The target is a thioesterase domain-containing protein from Mortierellaceae: MGTRVDGLGAGVCYENDETPPEETVTPTSLHPLQTFLRIHHGSSTCRNRGAHFLHAKVVDADEDGAVFEYTVQPEDRNFTNNFHGGAIAALIDNLSTAAMFTRERKHFLMGGVSTDLHVTYVGASTVGDVLLVECRATKVGAGLANLSTTIRDKKSGRVIATSTHTKFNTDSRYAPGSRL

The starting design is a 68-residue minibinder with three helices: MSEEDKRELRRLIDEVMEAARKYKATGEKKYFIEVMQLLMDMFYVTMGDPDGMLTLARVIQRVWRVIR

The two are predicted to dock like this:
Amino acid sequence: MGTRVDGLGAGVCYENDETPPEETVTPTSLHPLQTFLRIHHGSSTCRNRGAHFLHAKVVDADEDGAVFEYTVQPEDRNFTNNFHGGAIAALIDNLSTAAMFTRERKHFLMGGVSTDLHVTYVGASTVGDVLLVECRATKVGAGLANLSTTIRDKKSGRVIATSTHTKFNTDSRYAPGSRL
Amino acid sequence: MSEEDKRELRRLIDEVMEAARKYKATGEKKYFIEVMQLLMDMFYVTMGDPDGMLTLARVIQRVWRVIR
């Protein structure tokens, strides 16, 4: 029990070369991908791996996209208490995908998979800052979708990050035998 | 998905269909925003579970049949 919790005692049960061993780190400042790897494993807790994304709420939407309000969470921070760049990328990945829901479409019913995610980190933000995340579905075709995101500090209007995101349609993996 | 997740998903489906009907009946943007929020909530409940994701895809199609 305690061996797995500290991440070192169960070293023989994970792939040391492919998966970094879980450390005895307990702070809430872990990188979101590290958090995903450390606490989400083969259970309904996949929602918990993205739980800090549940702090986003839709504040505007139209046929071209949506605007989300997101408050920077303690789990998002790096060692200087700023919104970690990897956590920003994960937030953009999820929210820009959700922006495809704002219109009727024949493709990307299963959300697709990312082929490119480019993030330009422009400004800093800190735990407790309220951000506006504007996501646009630039194009949603049969095979590829192009999405864009701009994140701004709600109070000041300063740009925090911008992004382009390309997704590949995976609907065909759910062939005619699916119950869609 | 756990039994708790399945109950939450069933609740969300009822709510999103109600919001969709309100949007259809009124044209008010607040109901469209509510539909989007509920779909996002369902996305997070179903992520990582292929059967749940298929259910979400079906619900999105149902929502649009109502809104159109």

The site has a largely nonpolar center, formed by target Val58 and Phe68 on strands and Phe101 and Thr102 on a helix. Around it lie the target's charged Arg47, Asp60 and Glu104, and a loop bearing Leu109 and Met110. The binder covers this surface mainly with helices 2 and 3.

All structures and binding outcomes here are computational estimates, and none has been measured. Each design is built from, and compared with, the best one so far, called the reference. At first this is the starting design.

## Design 1: K29W

Lys29, on binder helix 2, forms a salt bridge with target Asp60 and is replaced by tryptophan. The predicted change in binding is a decrease, so the reference stands. Trp29 rests against target Ala61 but offers no charge to Asp60. The new nonpolar contact probably does not repay the lost ion pair.

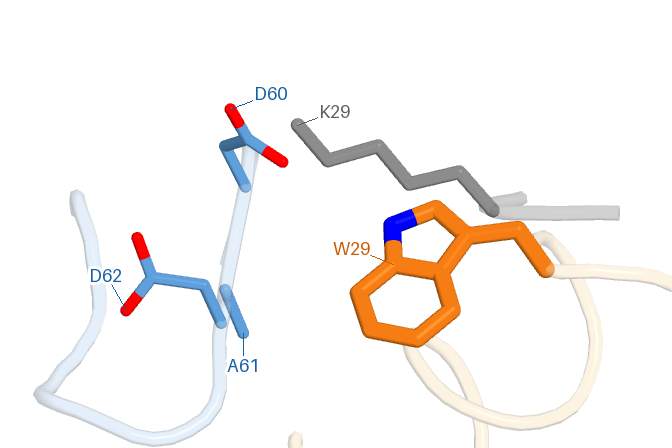
K29W beside target Asp60, Ala61 and Asp62, with the old side chain gray, the new one orange and target residues blue. Dashes in these pictures mark polar contacts in a single prediction; some don't hold up in repeat predictions, and the text doesn't count them.

## Design 2: R58E

Arg58, on binder helix 3, only grazes target Arg179 and Leu180, and glutamate reverses its charge. The prediction classes R58E as roughly neutral for affinity, and it is not kept. Glu58 lies against target Leu180 but forms no salt bridge with Arg179, which suggests that charge matters little here.

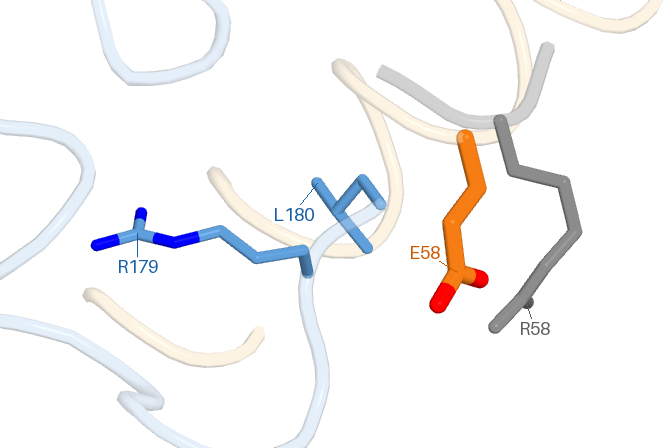
R58E with target Arg179 and Leu180.

## Design 3: Q37Y and V45Q

Both replacements fall on binder helix 2. Gln37 contacts target Val58 and hydrogen-bonds to its backbone, while Val45 just reaches target Arg47. Computed against the reference, the pair is negative for binding and is set aside.

Tyr37 still touches target Val58 but loses the hydrogen bond, Gln45 finds no lasting partner, and the binder shifts. The missing bond is a plausible cause, although the two effects cannot be separated.

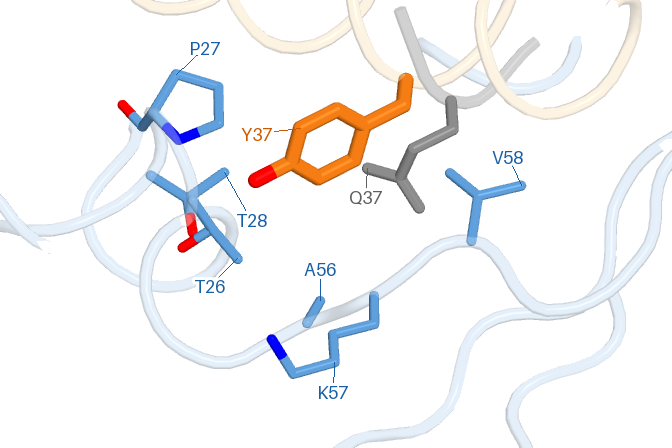
Q37Y near target Ala56, Lys57 and Val58.

## Design 4: Y44W and R58L

Tyr44, on binder helix 2, lies against target Phe53, Leu54 and Asn94. It becomes tryptophan, and the binder's peripheral Arg58 becomes leucine. Placed in the reference, these replacements leave predicted binding about where it was, and neither is retained.

The binder repositions, with Trp44 touching target Phe53 and Asn94 and Leu58 making no stable contact. The larger ring appears to bring no advantage in this pairing.

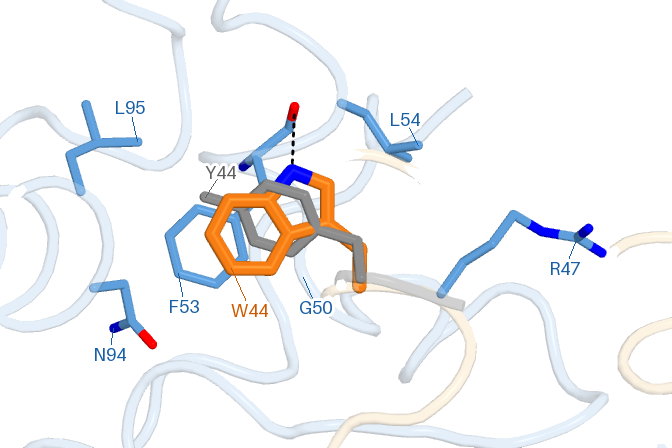
Y44W among target Phe53, Leu54 and Asn94.

## Design 5: M47G

Met47, in the loop between binder helices 2 and 3, brushes target Asn94. Glycine removes its side chain. Modelling suggests essentially unchanged binding, so the reference keeps methionine.

Gly47 has no consistent target contact, but the binder resettles so that its Met36, Met40 and Leu56 reach target Ala61, Val58 and Phe101, respectively. Additional contacts do not necessarily make a better design.

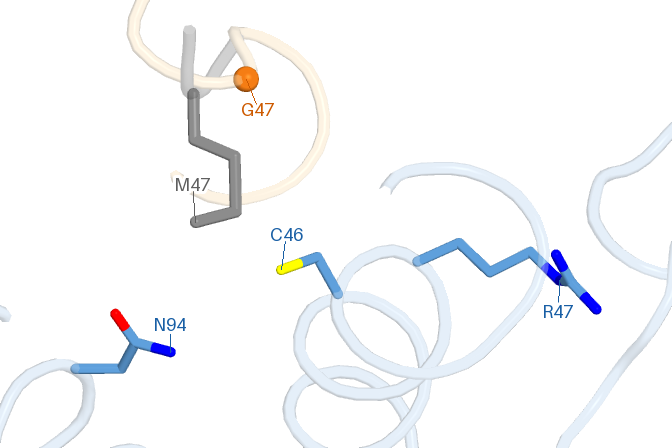
M47G with target Cys46, Arg47 and Asn94.

## Design 6: K29V and Y44F

Valine replaces binder Lys29, the partner of target Asp60. Phenylalanine removes the hydroxyl from binder Tyr44, which meets target Phe53, Leu54 and Asn94. With the binder so modified, its predicted affinity falls, and the pair is dropped.

In the shifted complex, Val29 has no steady hold on the target, and Phe44 retains only target Asn94. Loss of the salt bridge would agree with design 1, but reduced packing at position 44 may contribute.

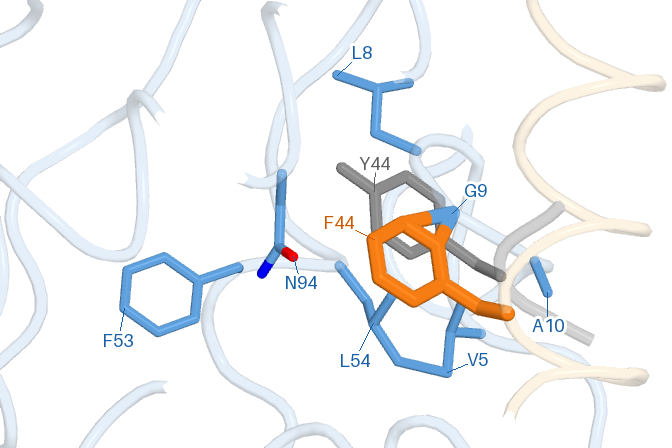
Y44F near target Phe53, Leu54 and Asn94.

## Design 7: G48I and L54M

Binder Gly48 is a loop residue without a regular target partner, and binder Leu54, on helix 3, touches target Met110. For isoleucine and methionine at these positions, the expected change in binding is negligible, and the reference stays.

Ile48 reaches target Thr45, Cys46 and Arg49, while Met54 adds target Pro176. As the binder moves, its Met40 gains target Phe53 and its Tyr44 loses target Asn94. The contacts do not explain why the broader footprint brings no benefit.

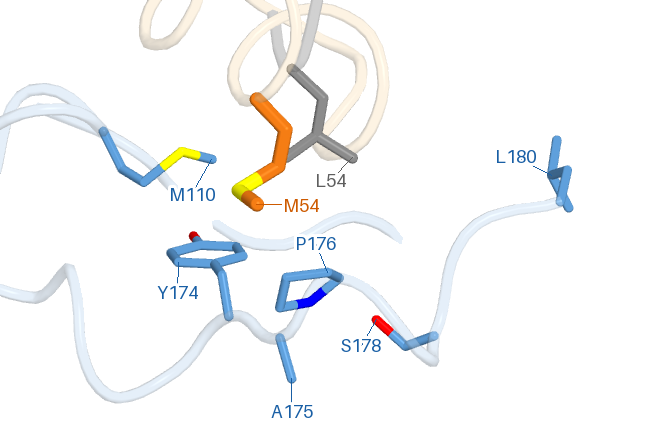
L54M beside target Met110, Tyr174 and Pro176.

## Design 8: K29E and R68K

This design alters two salt-bridging residues: binder Lys29, paired with target Asp60, and the binder's terminal Arg68, paired with target Glu104. The combination is predicted to be affinity-reducing and is discarded.

Lys68 preserves its bridge, whereas Glu29 puts a negative charge close to target Asp60. The binder shifts, and its Tyr44 trades target Asn94 for Gly50. Repulsion between the carboxylates is the likeliest cause, though K29E is not tested alone.

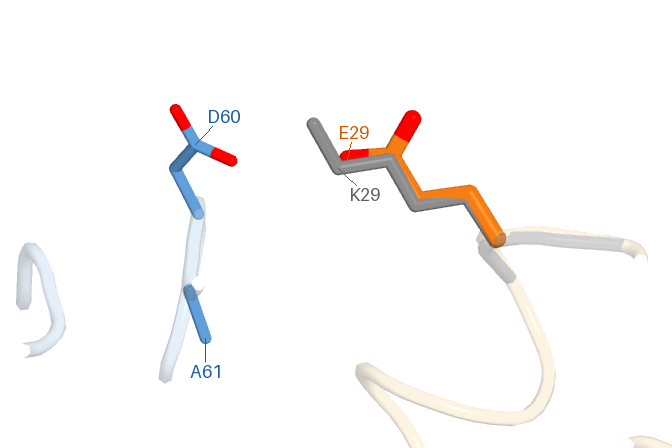
K29E with target Asp60 and Ala61, the old binder superimposed on the new pose.

## Design 9: F43E

Phe43, on binder helix 2, leans on target Phe101. Glutamate exchanges its ring for a smaller, charged side chain. Compared with the reference, the computed outcome is positive for binding, and this design becomes the new reference.

Glu43 still contacts target Phe101, but the binder sits differently. Its Met36 gains target Phe68, Ala98 and Ala99, while its Met40 leaves target Ala56 and its Tyr44 leaves target Asn94. No new salt bridge appears, so the benefit may come from letting helix 2 settle without the bulky ring.

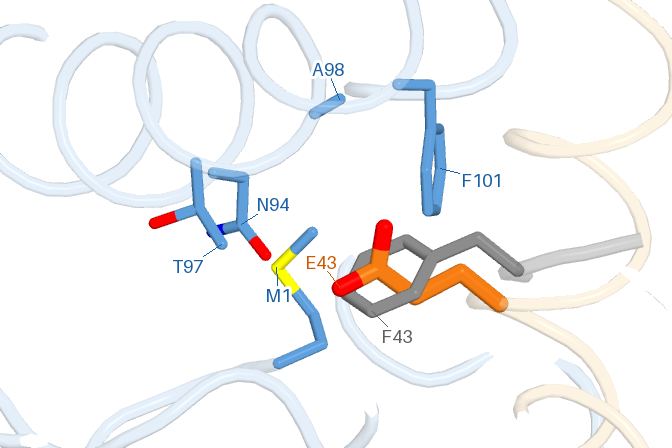
F43E near target Asn94, Thr97, Ala98 and Phe101.

## Design 10: M36Q

In the reference, which now carries F43E, Met36 of binder helix 2 nestles among target Val58, Phe68, Ala98, Ala99, Phe101 and Thr102. Placing glutamine here shifts predicted binding very unfavorably, and methionine stays.

No reliable bound arrangement emerges, so new contacts cannot be assigned. Glutamine resembles methionine in length, but its amide is probably costly to bury in this mostly nonpolar pocket.

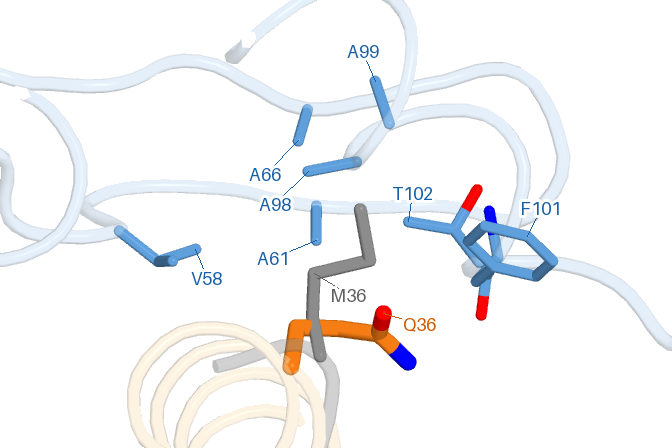
M36Q among target Val58, Ala98, Ala99, Phe101 and Thr102.

## Design 11: I33R

Ile33, on binder helix 2, lies across target Val58 and Asp60. Modelling arginine in its place suggests poorer binding, and the replacement is not kept.

Arg33 touches target Val58 and Val59 without pairing with Asp60, and binder Met36 loses target Ala99. A nearby acid does not guarantee a salt bridge, and compact isoleucine seems to fit this strand better.

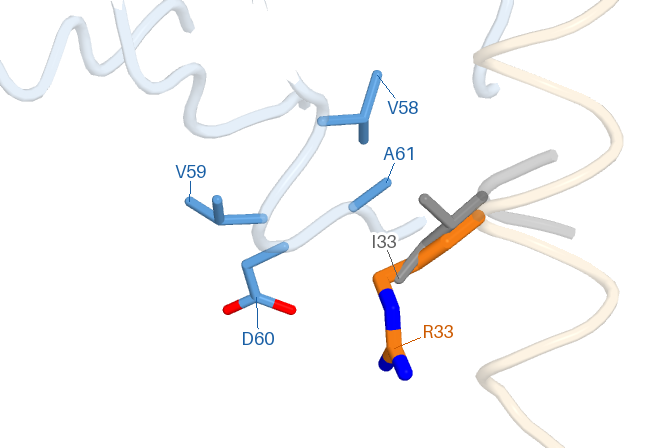
I33R alongside target Val58, Val59, Asp60 and Ala61.

## Design 12: M36W and M40V

Binder Met36 occupies the central pocket, and binder Met40, one turn along, contacts target Phe68, Ala98 and Phe101. The first is enlarged to tryptophan and the second shortened to valine. Predicted affinity falls steeply, so both methionines remain.

The binder cannot be placed with confidence. Tryptophan may crowd the pocket, valine may leave a gap, or both may contribute.

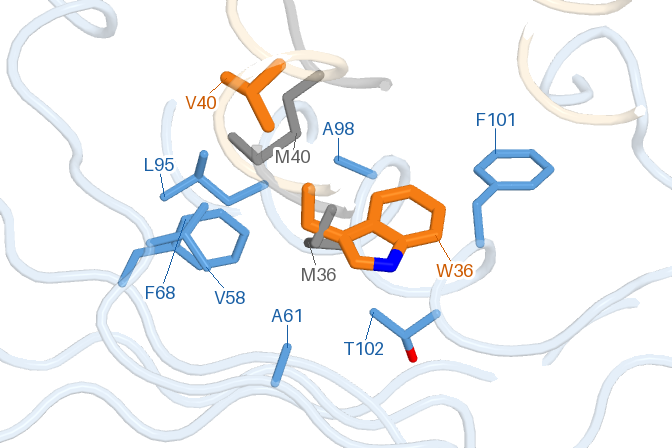
M36W and M40V with target Val58, Phe68, Ala98 and Phe101.

## Design 13: K29M and I60L

Methionine replaces binder Lys29, opposite target Asp60. Leucine replaces Ile60, which touches target Phe101 from binder helix 3. The predicted change in binding is a large decrease, and the reference is retained.

The bound geometry is uncertain. Methionine cannot form the salt bridge, but the setback exceeds those of the other designs lacking Lys29, so altered branching at binder position 60 may add to it.

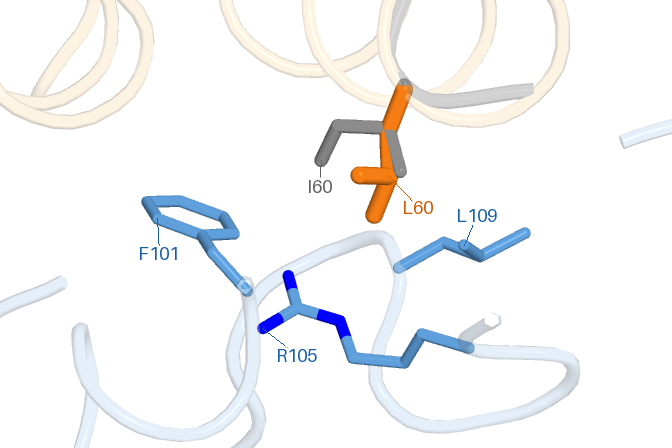
I60L near target Phe101, Arg105 and Leu109, with the variant overlaid on the earlier design's pose.

## Design 14: M36R

Binder Met36, enclosed by target residues including Val58, Phe68 and Phe101, now becomes arginine. The prediction classes this replacement as strongly affinity-reducing, and it is rejected.

There is no trustworthy complex to inspect. As with glutamine, the likely difficulty is stripping water from a polar group in a nonpolar pocket, here with added charge and bulk.

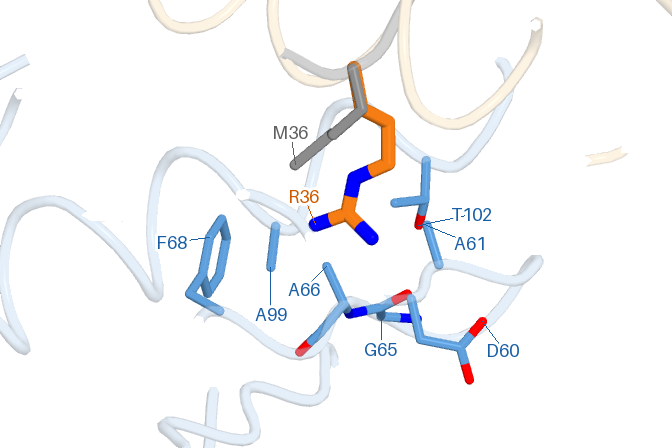
M36R near target Asp60, Phe68, Ala99 and Thr102, with the variant overlaid on the earlier design's pose.

## Design 15: Q61F

In the reference, Gln61 of binder helix 3 touches target Leu109 and Leu180 and hydrogen-bonds to the latter's backbone. With phenylalanine here, the computed outcome is strongly negative for binding, so glutamine stays.

Phe61 makes no lasting contact, the binder moves, and its Met36 loses target Phe68, Ala98 and Ala99. The hydrogen bond, which a phenyl ring cannot supply, probably helps position helix 3.

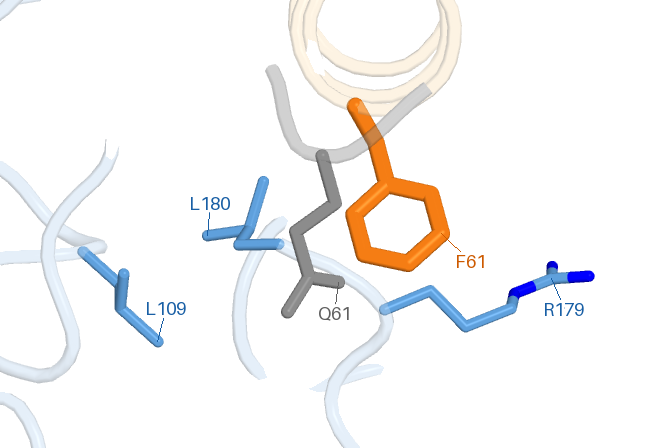
Q61F with target Leu109, Arg179 and Leu180.

## Design 16: L39F and P50L

Leu39, on binder helix 2, contacts target Phe101, and Pro50, early in binder helix 3, contacts target Tyr174. Placed in the reference, L39F and P50L shift predicted binding favorably, and both are carried forward.

Each new residue keeps the same partner. Binder Ala57 gains target Leu180, while binder Met36 loses target Phe68, Ala98 and Ala99, so those particular contacts seem dispensable. Phe39 may offer better aromatic packing and Leu50 may cover the tyrosine more fully, but neither can be credited alone.

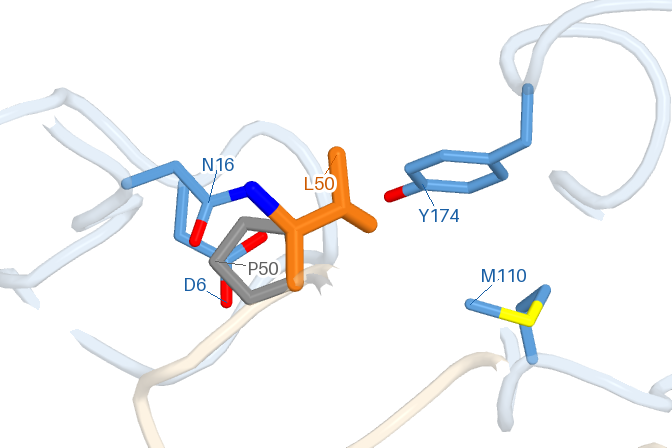
P50L near target Met110 and Tyr174, the old binder superimposed on the new pose.

## The final design

The best design overall is design 16, which combines L39F, F43E and P50L: MSEEDKRELRRLIDEVMEAARKYKATGEKKYFIEVMQLFMDMEYVTMGDLDGMLTLARVIQRVWRVIR

Its predicted binding is far better than that of the starting design, and its interface is modelled with confidence. In this final model, binder Glu43 lies against target Leu54, and binder Tyr44 contacts target Arg47, Ala51, Leu54 and His55.

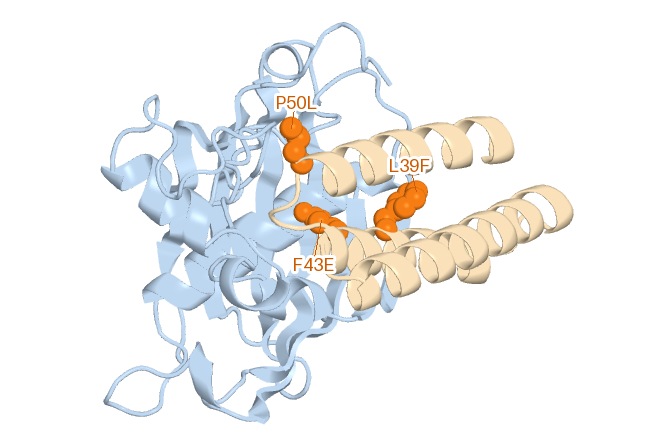
The final complex, with the target pale blue, the binder pale orange and the side chains from L39F, F43E and P50L as orange spheres.

## What this target wants from a binder

The predictions favor a nonpolar center in which binder Ile33, Met36, Met40 and Ile60 cover target Val58, Phe68, Phe101 and Thr102. The clearest preference is for flexible, nonpolar methionine at position 36. Glutamate is favored over phenylalanine at binder position 43, and Phe39 and Leu50 are favored as a pair.

Around this center, the preferred designs keep specific polar links. Binder Lys29 pairs with target Asp60, and binder Gln37 and Gln61 hydrogen-bond to the target backbone at Val58 and Leu180, respectively. Binder positions 47, 48, 54 and 58 appear tolerant of the replacements tried.

The predictions argue against polar or charged residues at binder position 36, arginine at 33, phenylalanine at 61 and loss of the positive charge at 29. Bulky rings at 36 and 37 also warrant caution, although that evidence comes only from paired replacements.